# Editing a nanobody against a CBS domain protein

The target is a CBS domain protein from Alteromonadaceae.

Target sequence, possibly one domain of the full protein: MQQLNVRHYMRAQFLSFTEEQSINEASELLTNSHQLGAPVVDAKGALIGWLSELDCVTQMLQAGYYCDQSALVKDIMRSEVLSVGPDENVLDLAKTMTDNKPKSYPVLENGKLIGLIERKAVLAALHQQQQQCFSVQ

Starting nanobody, numbered sequentially along the chain: EVQLVESGGGLVQPGGSLTLSCAASGFTFSDYYMAWYRQAPGKKRELVAGVFRKGFKNYMDSVKGRFTISRDNAKNSVYLQMNSLRAEDTAVYYCAALDTDVGATMYWGQGTLVTVSS

Predicted starting complex, target first:
């Protein structure tokens, strides 16, 4: 069985946000975590939205990012979130990522948020497969 | 194919009003951050106003209270209502679109000229 599934390449520990956090706080946390974006969750941990690094950059440039910021995560976030399952094939995900799709995906299993997979991890999977091919030859 | 087509520019006296319109096509409009930028001769292009997917709006300080950005997702259009116009508002105004989830590339319209002069 190929081990090219999302579960193998996802991270199980990741930054997430609540709706009431400020964009200023979210920007600091994204910068420190090196995540390109983060899921937004409710009090029960259910996925309710997505906030990207670029969302934060866009808002901070508009509002003069050194001044008092009133924008909250819920004001800026996307409410309809593309997601993937843990048993999905990483090569198939890679193909969809070349089609103007998100750089990061929440991983849902039976409706539960269990992980995060980023394009960097997908690239690592492609590289490892290519290295294995050249090693056999 | 992404297209943004501005209209509504023209010559207006100080204190006057104009409404700029931008008709968008070639993308899912409701997913995009929409903005108006302007560029005066010899100056860098600057952000005037922006509106996020859910209607959250931002304005540069010098236009706050005078300009209003709005969007109509049913018509794939974004508007800039400009009141109390001043000579320093003279510029080419550009409609811009960005999908802040996926793209780093901002799409631009052709621009519409606004001239504020007596």
């Amino acid at each position: 069985m190929q081990q090219l599934n999302v579960r193998h390449y996802m991270r199980a520990q990741f930054l997430s946000f609540t709706e009431e956090q400020s964009i200023n706080e979210a920007s600091e946390l994204l910068t420190n975590s090196h995540q390109l974006g983060a899921p937004v969750v409710d009090a029960k941990g259910a996925l309710i939205g997505w906030l990207s690094e670029l969302d934060c950059v866009t808002q901070m440039l508009q509002a003069g990012y050194y001044c008092d910021q009133s924008a909250l995560v819920k004001d800026i976030m996307r409410s309809e979130v593309l997601s993937v399952g843990p048993d999905e094939n990483v090569l198939d995900l890679a193909k969809t990522m070349t089609d103007n799709k998100p750089k990061s995906y929440p991983v849902l299993e039976n409706g539960k948020l269990i992980g995060l997979i980023e394009r960097k991890a997908v690239l690592a999977a492609l590289h490892q497969q290519q290295q294995q091919c050249f090693s056999v030859q | 194919e992404v297209q943004l087509v501005e209209s509504g520019g023209g010559l207006v006296q100080p204190g006057g009003s104009l409404t700029l319109s931008c008709a968008a096509s070639g993308f899912t409009f409701s997913d995009y951050y929409m903005a108006w930028y302007r560029q005066a001769p010899g100056k860098k292009r600057e952000l005037v106003a922006g509106v996020f997917r859910k209607g959250f709006k931002n304005y540069m300080d010098s236009v706050k209270g005078r300009f209003t950005i709005s969007r109509d997702n049913a018509k794939n259009s974004v508007y800039l209502q400009m009141n109390s116009l001043r000579a320093e508002d003279t510029a080419v105004y550009y409609c811009a679109a960005l999908d802040t989830d996926v793209g780093a590339t901002m799409y631009w319209g052709q621009g519409t000229l606004v001239t504020v002069s007596s």

Every structure and every change in binding described here is a computed prediction, and none has been measured.

## Candidate 1: Arg53 to Lys

Changing the nanobody's Arg53 to Lys, in CDR2, gives a candidate that underperforms the parent sequence in silico. The arginine forms a salt bridge with target Asp55, hydrogen-bonds to the backbone of target Ile76, and lies against target Arg78 despite their like charges. With lysine, the complex cannot be modelled reliably. Positive charge alone seems insufficient, perhaps because lysine lacks the reach and spread of hydrogen-bond donors that a guanidinium group offers. Arg53 stays.

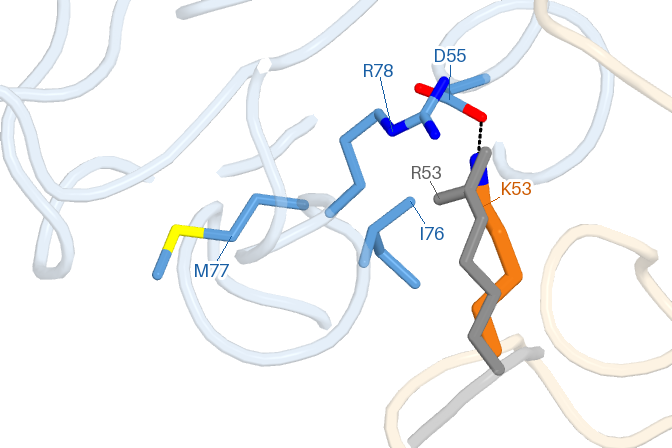
Arg53 to Lys, with the old side chain in gray, the new one in orange, and target Asp55, Ile76, Met77 and Arg78 in blue. Here and below, any dashes link polar atoms that lie close in one sampled model; only those that persist from model to model count as bonds in the text.

## Candidate 2: Asp101 to Gly

In CDR3, Asp101 to Gly underperforms in silico and is set aside. The aspartate rests against target Arg78 and pairs with its charge. Glycine can do neither, and the nanobody's placement becomes uncertain. The likely cost is the loss of a side chain that engages the target, although a more flexible loop could contribute.

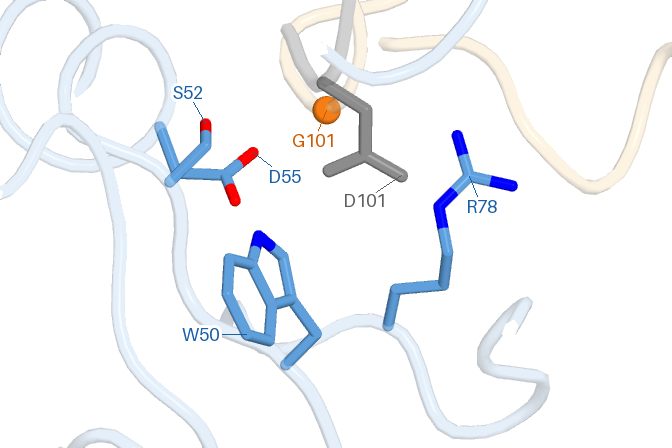
Asp101 to Gly, shown with target Trp50, Ser52, Asp55 and Arg78.

## Candidate 3: Val102 to Tyr

Val102 to Tyr, also in CDR3, performs about level with the parent sequence in silico. Valine sits against a target loop comprising Asn100, Lys101 and Pro102. Tyrosine preserves those contacts, reaches target Arg78, and hydrogen-bonds through its own backbone to target Lys103. The position evidently has room for a ring, but the added contacts bring no clear predicted benefit, so valine remains.

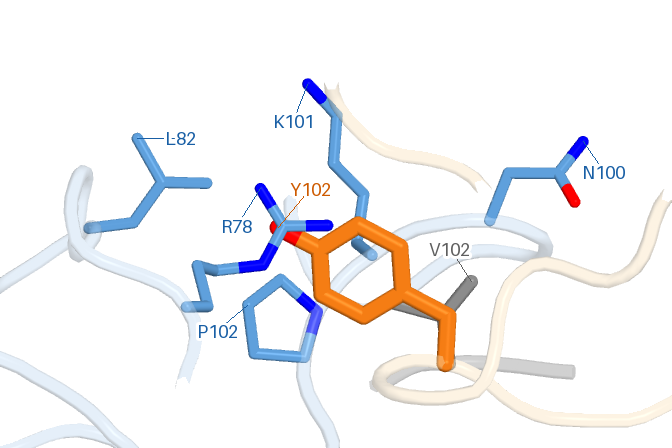
Val102 to Tyr beside target Arg78, Leu82, Asn100, Lys101 and Pro102.

## Candidate 4: Asp101 to Tyr

Asp101 to Tyr outperforms the parent sequence in silico and is carried forward. Where the aspartate engages only target Arg78, the tyrosine lies against target Trp50, Arg78, Leu82 and Pro102 and hydrogen-bonds to the Leu82 backbone. The salt bridge from this position to Arg78 disappears, as does the one from the nanobody's neighbouring Asp99.

The trade makes chemical sense. An aromatic ring can cover nonpolar surface and lie along an arginine, while its hydroxyl satisfies a backbone group. That combination is probably worth more here than the charge pairs it displaces.

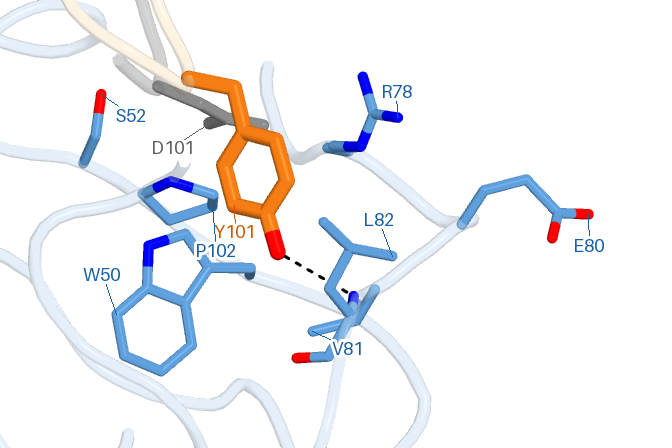
Asp101 to Tyr among target Trp50, Arg78, Glu80, Leu82 and Pro102.

## Candidate 5: Thr100 to Gln

With Thr100 to Gln, the nanobody underperforms its new parent sequence by a wide margin in silico. This CDR3 threonine nestles against Leu54 and Asp55 on a target helix, hydrogen-bonds to Asp55, and uses its backbone to bond with target Ser52. Glutamine yields no dependable binding arrangement. It is polar too, but its longer side chain may not fit where the loop approaches so closely. Threonine is kept.

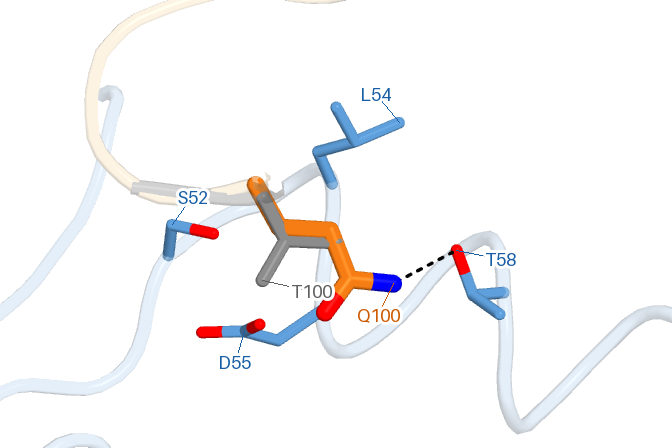
Thr100 to Gln, with target Ser52, Leu54, Asp55 and Thr58.

## Candidate 6: Asn58 to Arg

The CDR2 edit Asn58 to Arg leaves performance essentially unchanged in silico and is not adopted. In the current parent sequence, the asparagine simply leans on target Gln62. Arginine maintains that contact, extends to target Tyr65, and hydrogen-bonds to the backbone of target Gln59. The cost of ordering a long, flexible side chain may cancel what those contacts offer.

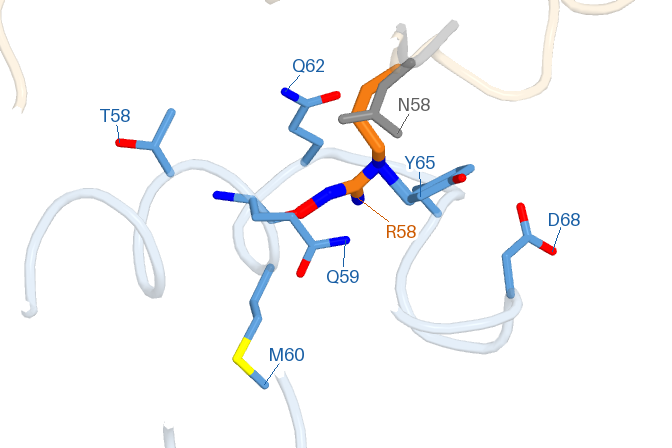
Asn58 to Arg near target Gln59, Gln62, Tyr65 and Asp68.

## Candidate 7: Phe52 to Leu

Phe52 to Leu substantially underperforms in silico. The CDR2 phenylalanine covers Thr58, Gln59 and Ile76, all on helical parts of the target, and with leucine the prediction no longer settles on a trustworthy complex. Since both residues are hydrophobic, the ring's breadth and flatness are probably what allow it to span this surface. Phe52 is retained.

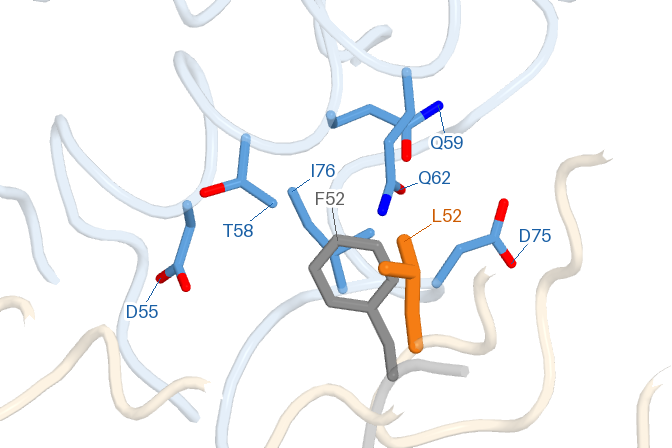
Phe52 to Leu facing target Thr58, Gln59, Gln62 and Ile76.

## Candidate 8: Thr100 to Val

Editing Thr100 to Val produces a candidate that greatly underperforms the parent sequence in silico, and it is dropped. Valine has nearly the shape of threonine, with a methyl replacing the hydroxyl, yet the nanobody cannot be placed with any assurance. This points to the hydroxyl as important, presumably for its hydrogen bond to target Asp55. A methyl would crowd that carboxylate without offering it a partner.

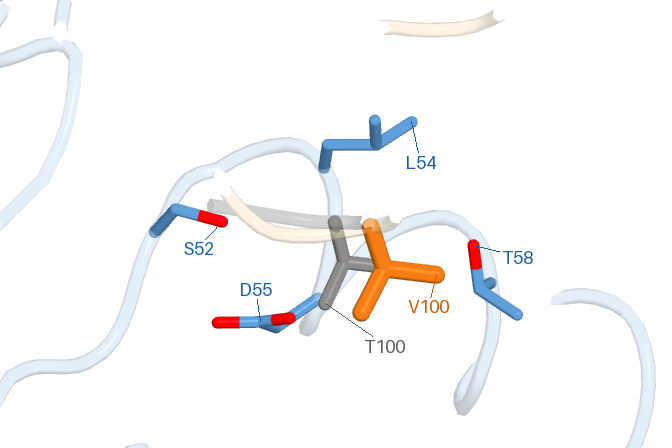
Thr100 to Val alongside target Ser52, Leu54, Asp55 and Thr58.

## Candidate 9: Asp99 to Tyr

Asp99 to Tyr, in CDR3, underperforms in silico. In this parent sequence the aspartate only grazes target Leu54, and the tyrosine makes similarly marginal contact with target Arg78. The clearer changes are next door: nanobody Leu98 loses contact with target Leu54, and nanobody Thr100 no longer sits snugly against target Asp55. The bulky ring appears to disturb the loop without finding a useful surface of its own, and Asp99 stays.

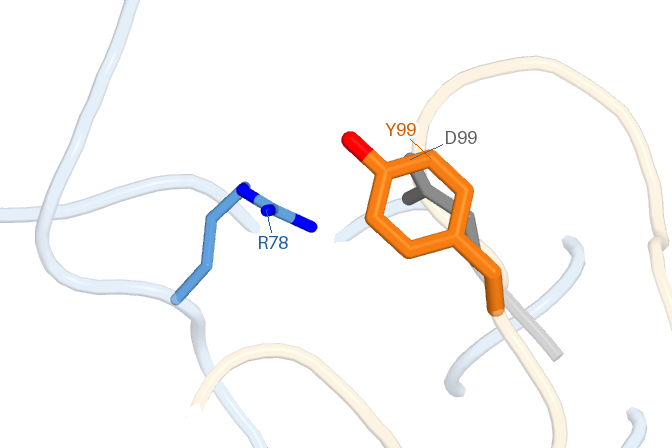
Asp99 to Tyr, shown with target Arg78.

## Candidate 10: Phe56 to Lys

The candidate carrying Phe56 to Lys underperforms the parent sequence in silico. This CDR2 ring lies across target Gln59, Ala71, Asp75 and Ile76. Lysine reaches all but Gln59, and forms no salt bridge with Asp75 despite being beside it. Nanobody Tyr33 and Asn58 gain interactions with target Gln62, which evidently do not compensate. The patch seems to favor a broad aromatic face over a flexible cation, and phenylalanine remains.

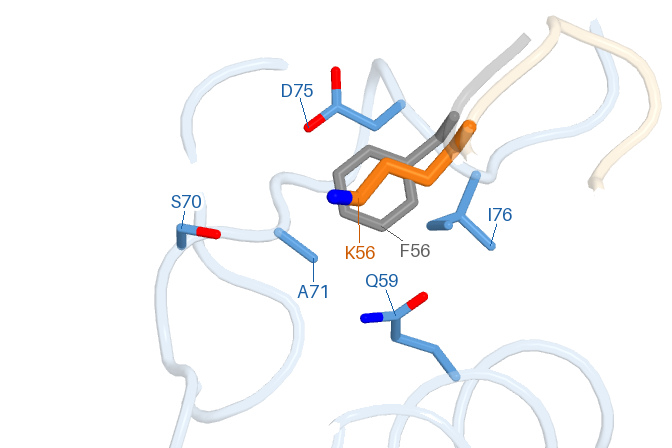
Phe56 to Lys with target Gln59, Ser70, Ala71, Asp75 and Ile76.

## Candidate 11: Thr100 to Lys

Thr100 to Lys underperforms severely in silico and is discarded. Lysine could in principle pair with target Asp55, but no credible complex emerges. Threonine holds its hydroxyl close to the backbone, letting the residue bond with both Asp55 and target Ser52. Lysine's amine, at the end of a long chain, probably overshoots that geometry.

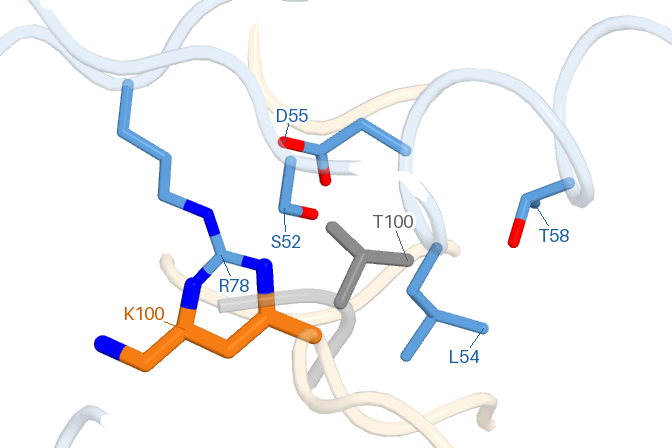
Thr100 to Lys near target Ser52, Leu54, Asp55, Thr58 and Arg78.

## Candidate 12: Tyr101 to Gln

In silico, Tyr101 to Gln underperforms the parent sequence by a long way. The tyrosine's contacts with target Trp50, Arg78, Leu82 and Pro102 give way to an uncertain binding mode. Glutamine can make hydrogen bonds but has little nonpolar surface, which suggests that the ring supplies much of tyrosine's advantage. Tyr101 is kept.

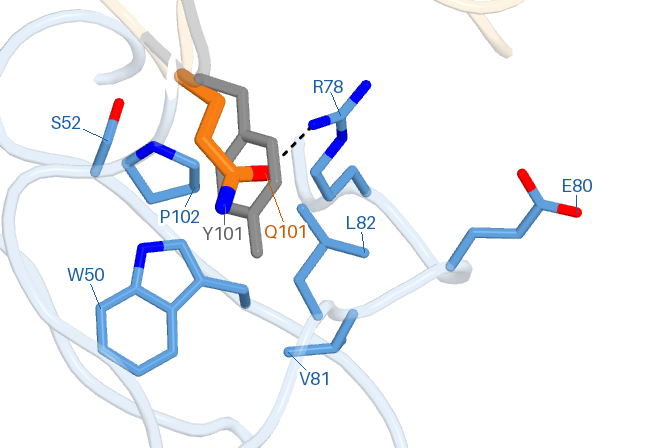
Tyr101 to Gln among target Trp50, Arg78, Val81, Leu82 and Pro102.

## Candidate 13: Thr100 to Asn

Thr100 to Asn underperforms in silico, though less severely than the earlier edits at this position. Asparagine preserves the backbone hydrogen bond to target Ser52, the bond to Asp55, and the fit against Leu54 and Asp55. It also adds hydrogen bonds to target Thr58 and the Leu54 backbone, while nanobody Leu98 loses its contact with Leu54.

Being short and polar probably lets asparagine hold the arrangement together, but its different shape may shift the loop. Extra hydrogen bonds do not guarantee stronger predicted binding, and threonine stays.

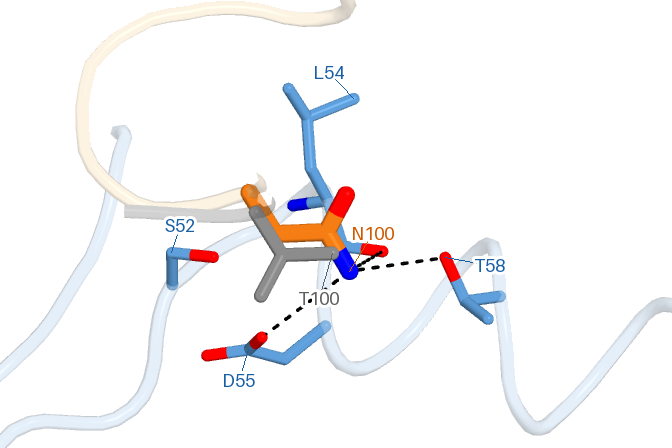
Thr100 to Asn beside target Ser52, Leu54, Asp55 and Thr58.

## Candidate 14: Lys54 to Ile

In CDR2, Lys54 to Ile heavily underperforms in silico and is not taken forward. The lysine hydrogen-bonds to Ser79 in a target loop. An isoleucine side chain cannot do so, and the modelled complex becomes unreliable. Losing the polar contact is a plausible cause, although losing the positive charge may matter as well.

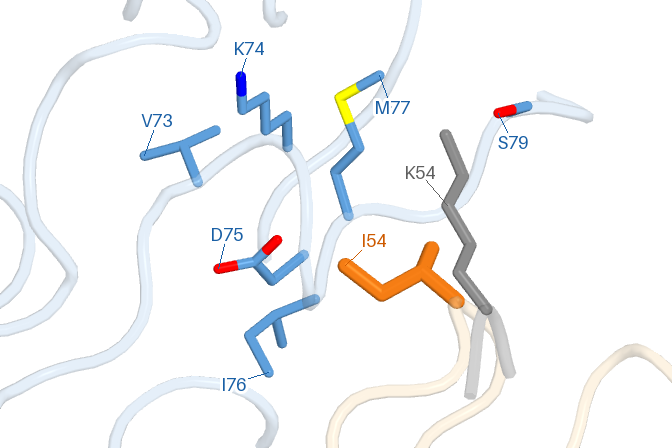
Lys54 to Ile, laid onto the parent sequence's pose, with target Lys74, Asp75, Met77 and Ser79.

## Candidate 15: Ala104 to Gly

Ala104 to Gly outperforms in silico and becomes part of the parent sequence. Neither residue at this CDR3 position makes a persistent contact with the target. Elsewhere, nanobody Asn58 gains a hydrogen bond to target Gln62. Glycine may let the loop adopt a more comfortable backbone conformation, but the contacts alone do not explain the gain.

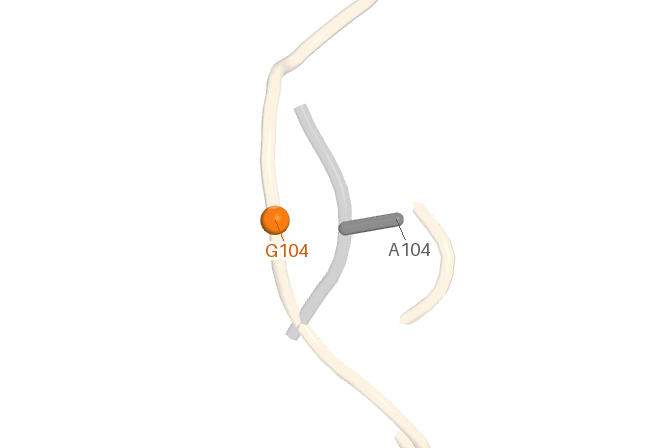
Ala104 to Gly, with no target residue near enough to be drawn.

## Candidate 16: Tyr33 to Val

The CDR1 edit Tyr33 to Val outperforms the parent sequence in silico and is adopted. Tyrosine rests on target Thr58 and hydrogen-bonds to target Gln62, whereas valine only brushes them. Meanwhile, nanobody Phe56 gains contact with target Gln59, and nanobody Thr100 with target Thr58. The close approach of like charges between nanobody Arg53 and target Arg78 is relieved, though nanobody Leu98 loses contact with target Leu54.

A reasonable reading is that the smaller side chain lets the surrounding loops seat better, outweighing the direct contacts surrendered.

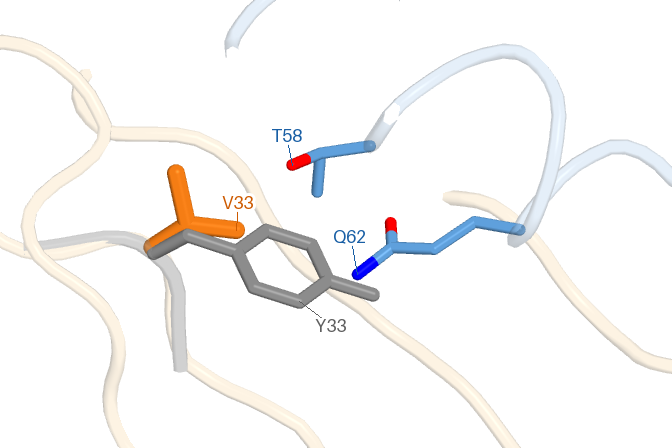
Tyr33 to Val opposite target Thr58 and Gln62.

## Candidate 17: Asn58 to Met

Against the updated parent sequence, Asn58 to Met underperforms sharply in silico. The asparagine now hydrogen-bonds to target Gln59 and Gln62, while methionine touches Gln62 without those bonds. Other nanobody contacts go too: Arg53 with target Arg78, Phe56 with target Gln59, and Thr100 with target Thr58. A new salt bridge from nanobody Lys64 to target Asp68 does not make up the difference.

Since arginine is tolerated here in an earlier parent sequence, hydrogen-bonding ability seems more important than size. Asn58 remains.

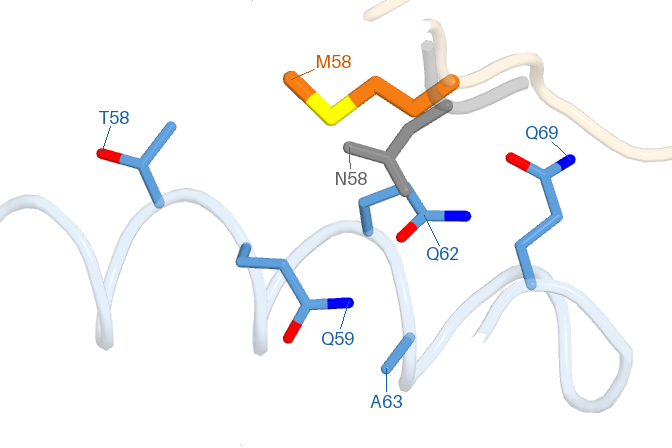
Asn58 to Met near target Thr58, Gln59, Gln62, Ala63 and Gln69.

## Candidate 18: Lys54 to Phe

Lys54 to Phe underperforms by a large margin in silico, so lysine is retained. The ring cannot replace the hydrogen bond to target Ser79, and the nanobody's position on the target is left in doubt. With both branched and aromatic hydrophobes faring poorly, this site appears to need a polar or positively charged side chain.

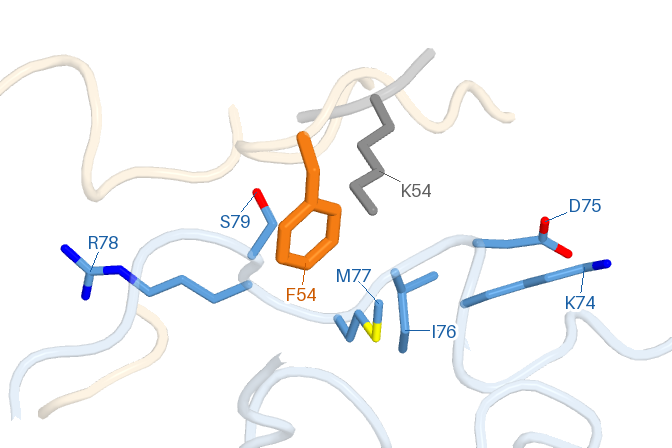
Lys54 to Phe with target Lys74, Asp75, Met77, Arg78 and Ser79.

## What this target wants from a binder

The best design is candidate 16, which combines Tyr33 to Val, Asp101 to Tyr and Ala104 to Gly. It far outperforms the starting nanobody in silico, and its interface is predicted with confidence.

Its sequence: EVQLVESGGGLVQPGGSLTLSCAASGFTFSDYVMAWYRQAPGKKRELVAGVFRKGFKNYMDSVKGRFTISRDNAKNSVYLQMNSLRAEDTAVYYCAALDTYVGGTMYWGQGTLVTVSS

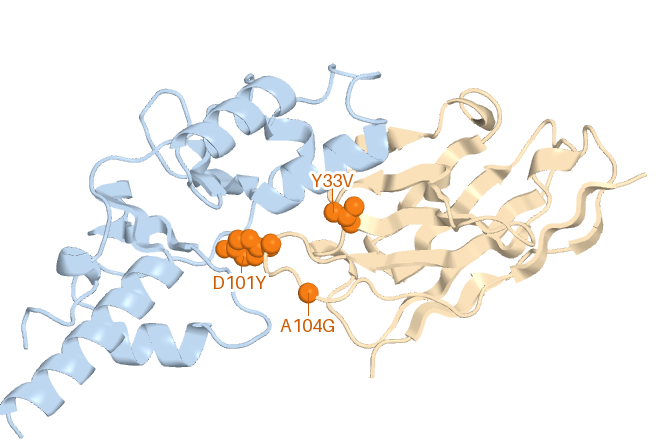
The whole final complex, with the target in pale blue, the nanobody in pale orange, and the side chains that differ from the start as orange spheres.

The predictions favor an interface carried mainly by CDR2 and CDR3. In CDR3, position 100 is best served by threonine, whose compact shape and hydroxyl suit the surface around target Ser52, Leu54 and Asp55. Position 101 favors tyrosine, which covers target Trp50, Arg78, Leu82 and Pro102 while bonding to the Leu82 backbone. Position 102 accepts either valine or tyrosine.

In CDR2, the predictions favor aromatic rings at 52 and 56 against the target's helices, arginine at 53 for target Asp55 and the Ile76 backbone, and lysine at 54 for target Ser79. Position 58 prefers a side chain that can hydrogen-bond near target Gln59 and Gln62. Nanobody Asp31 pairs with target Arg78 and framework Leu47 meets target Gln62, though neither is tested by an edit. Smaller residues are preferred at nanobody positions 33 and 104, apparently for indirect reasons.

The predictions argue against long or nonpolar side chains at nanobody position 100, hydrophobic replacements at 54 and 58, lysine at 53, tyrosine at 99, and removing the rings at 52, 56 or 101. Added contacts alone are a poor guide on this target, so each edit is best judged together with its effect on the neighbouring residues.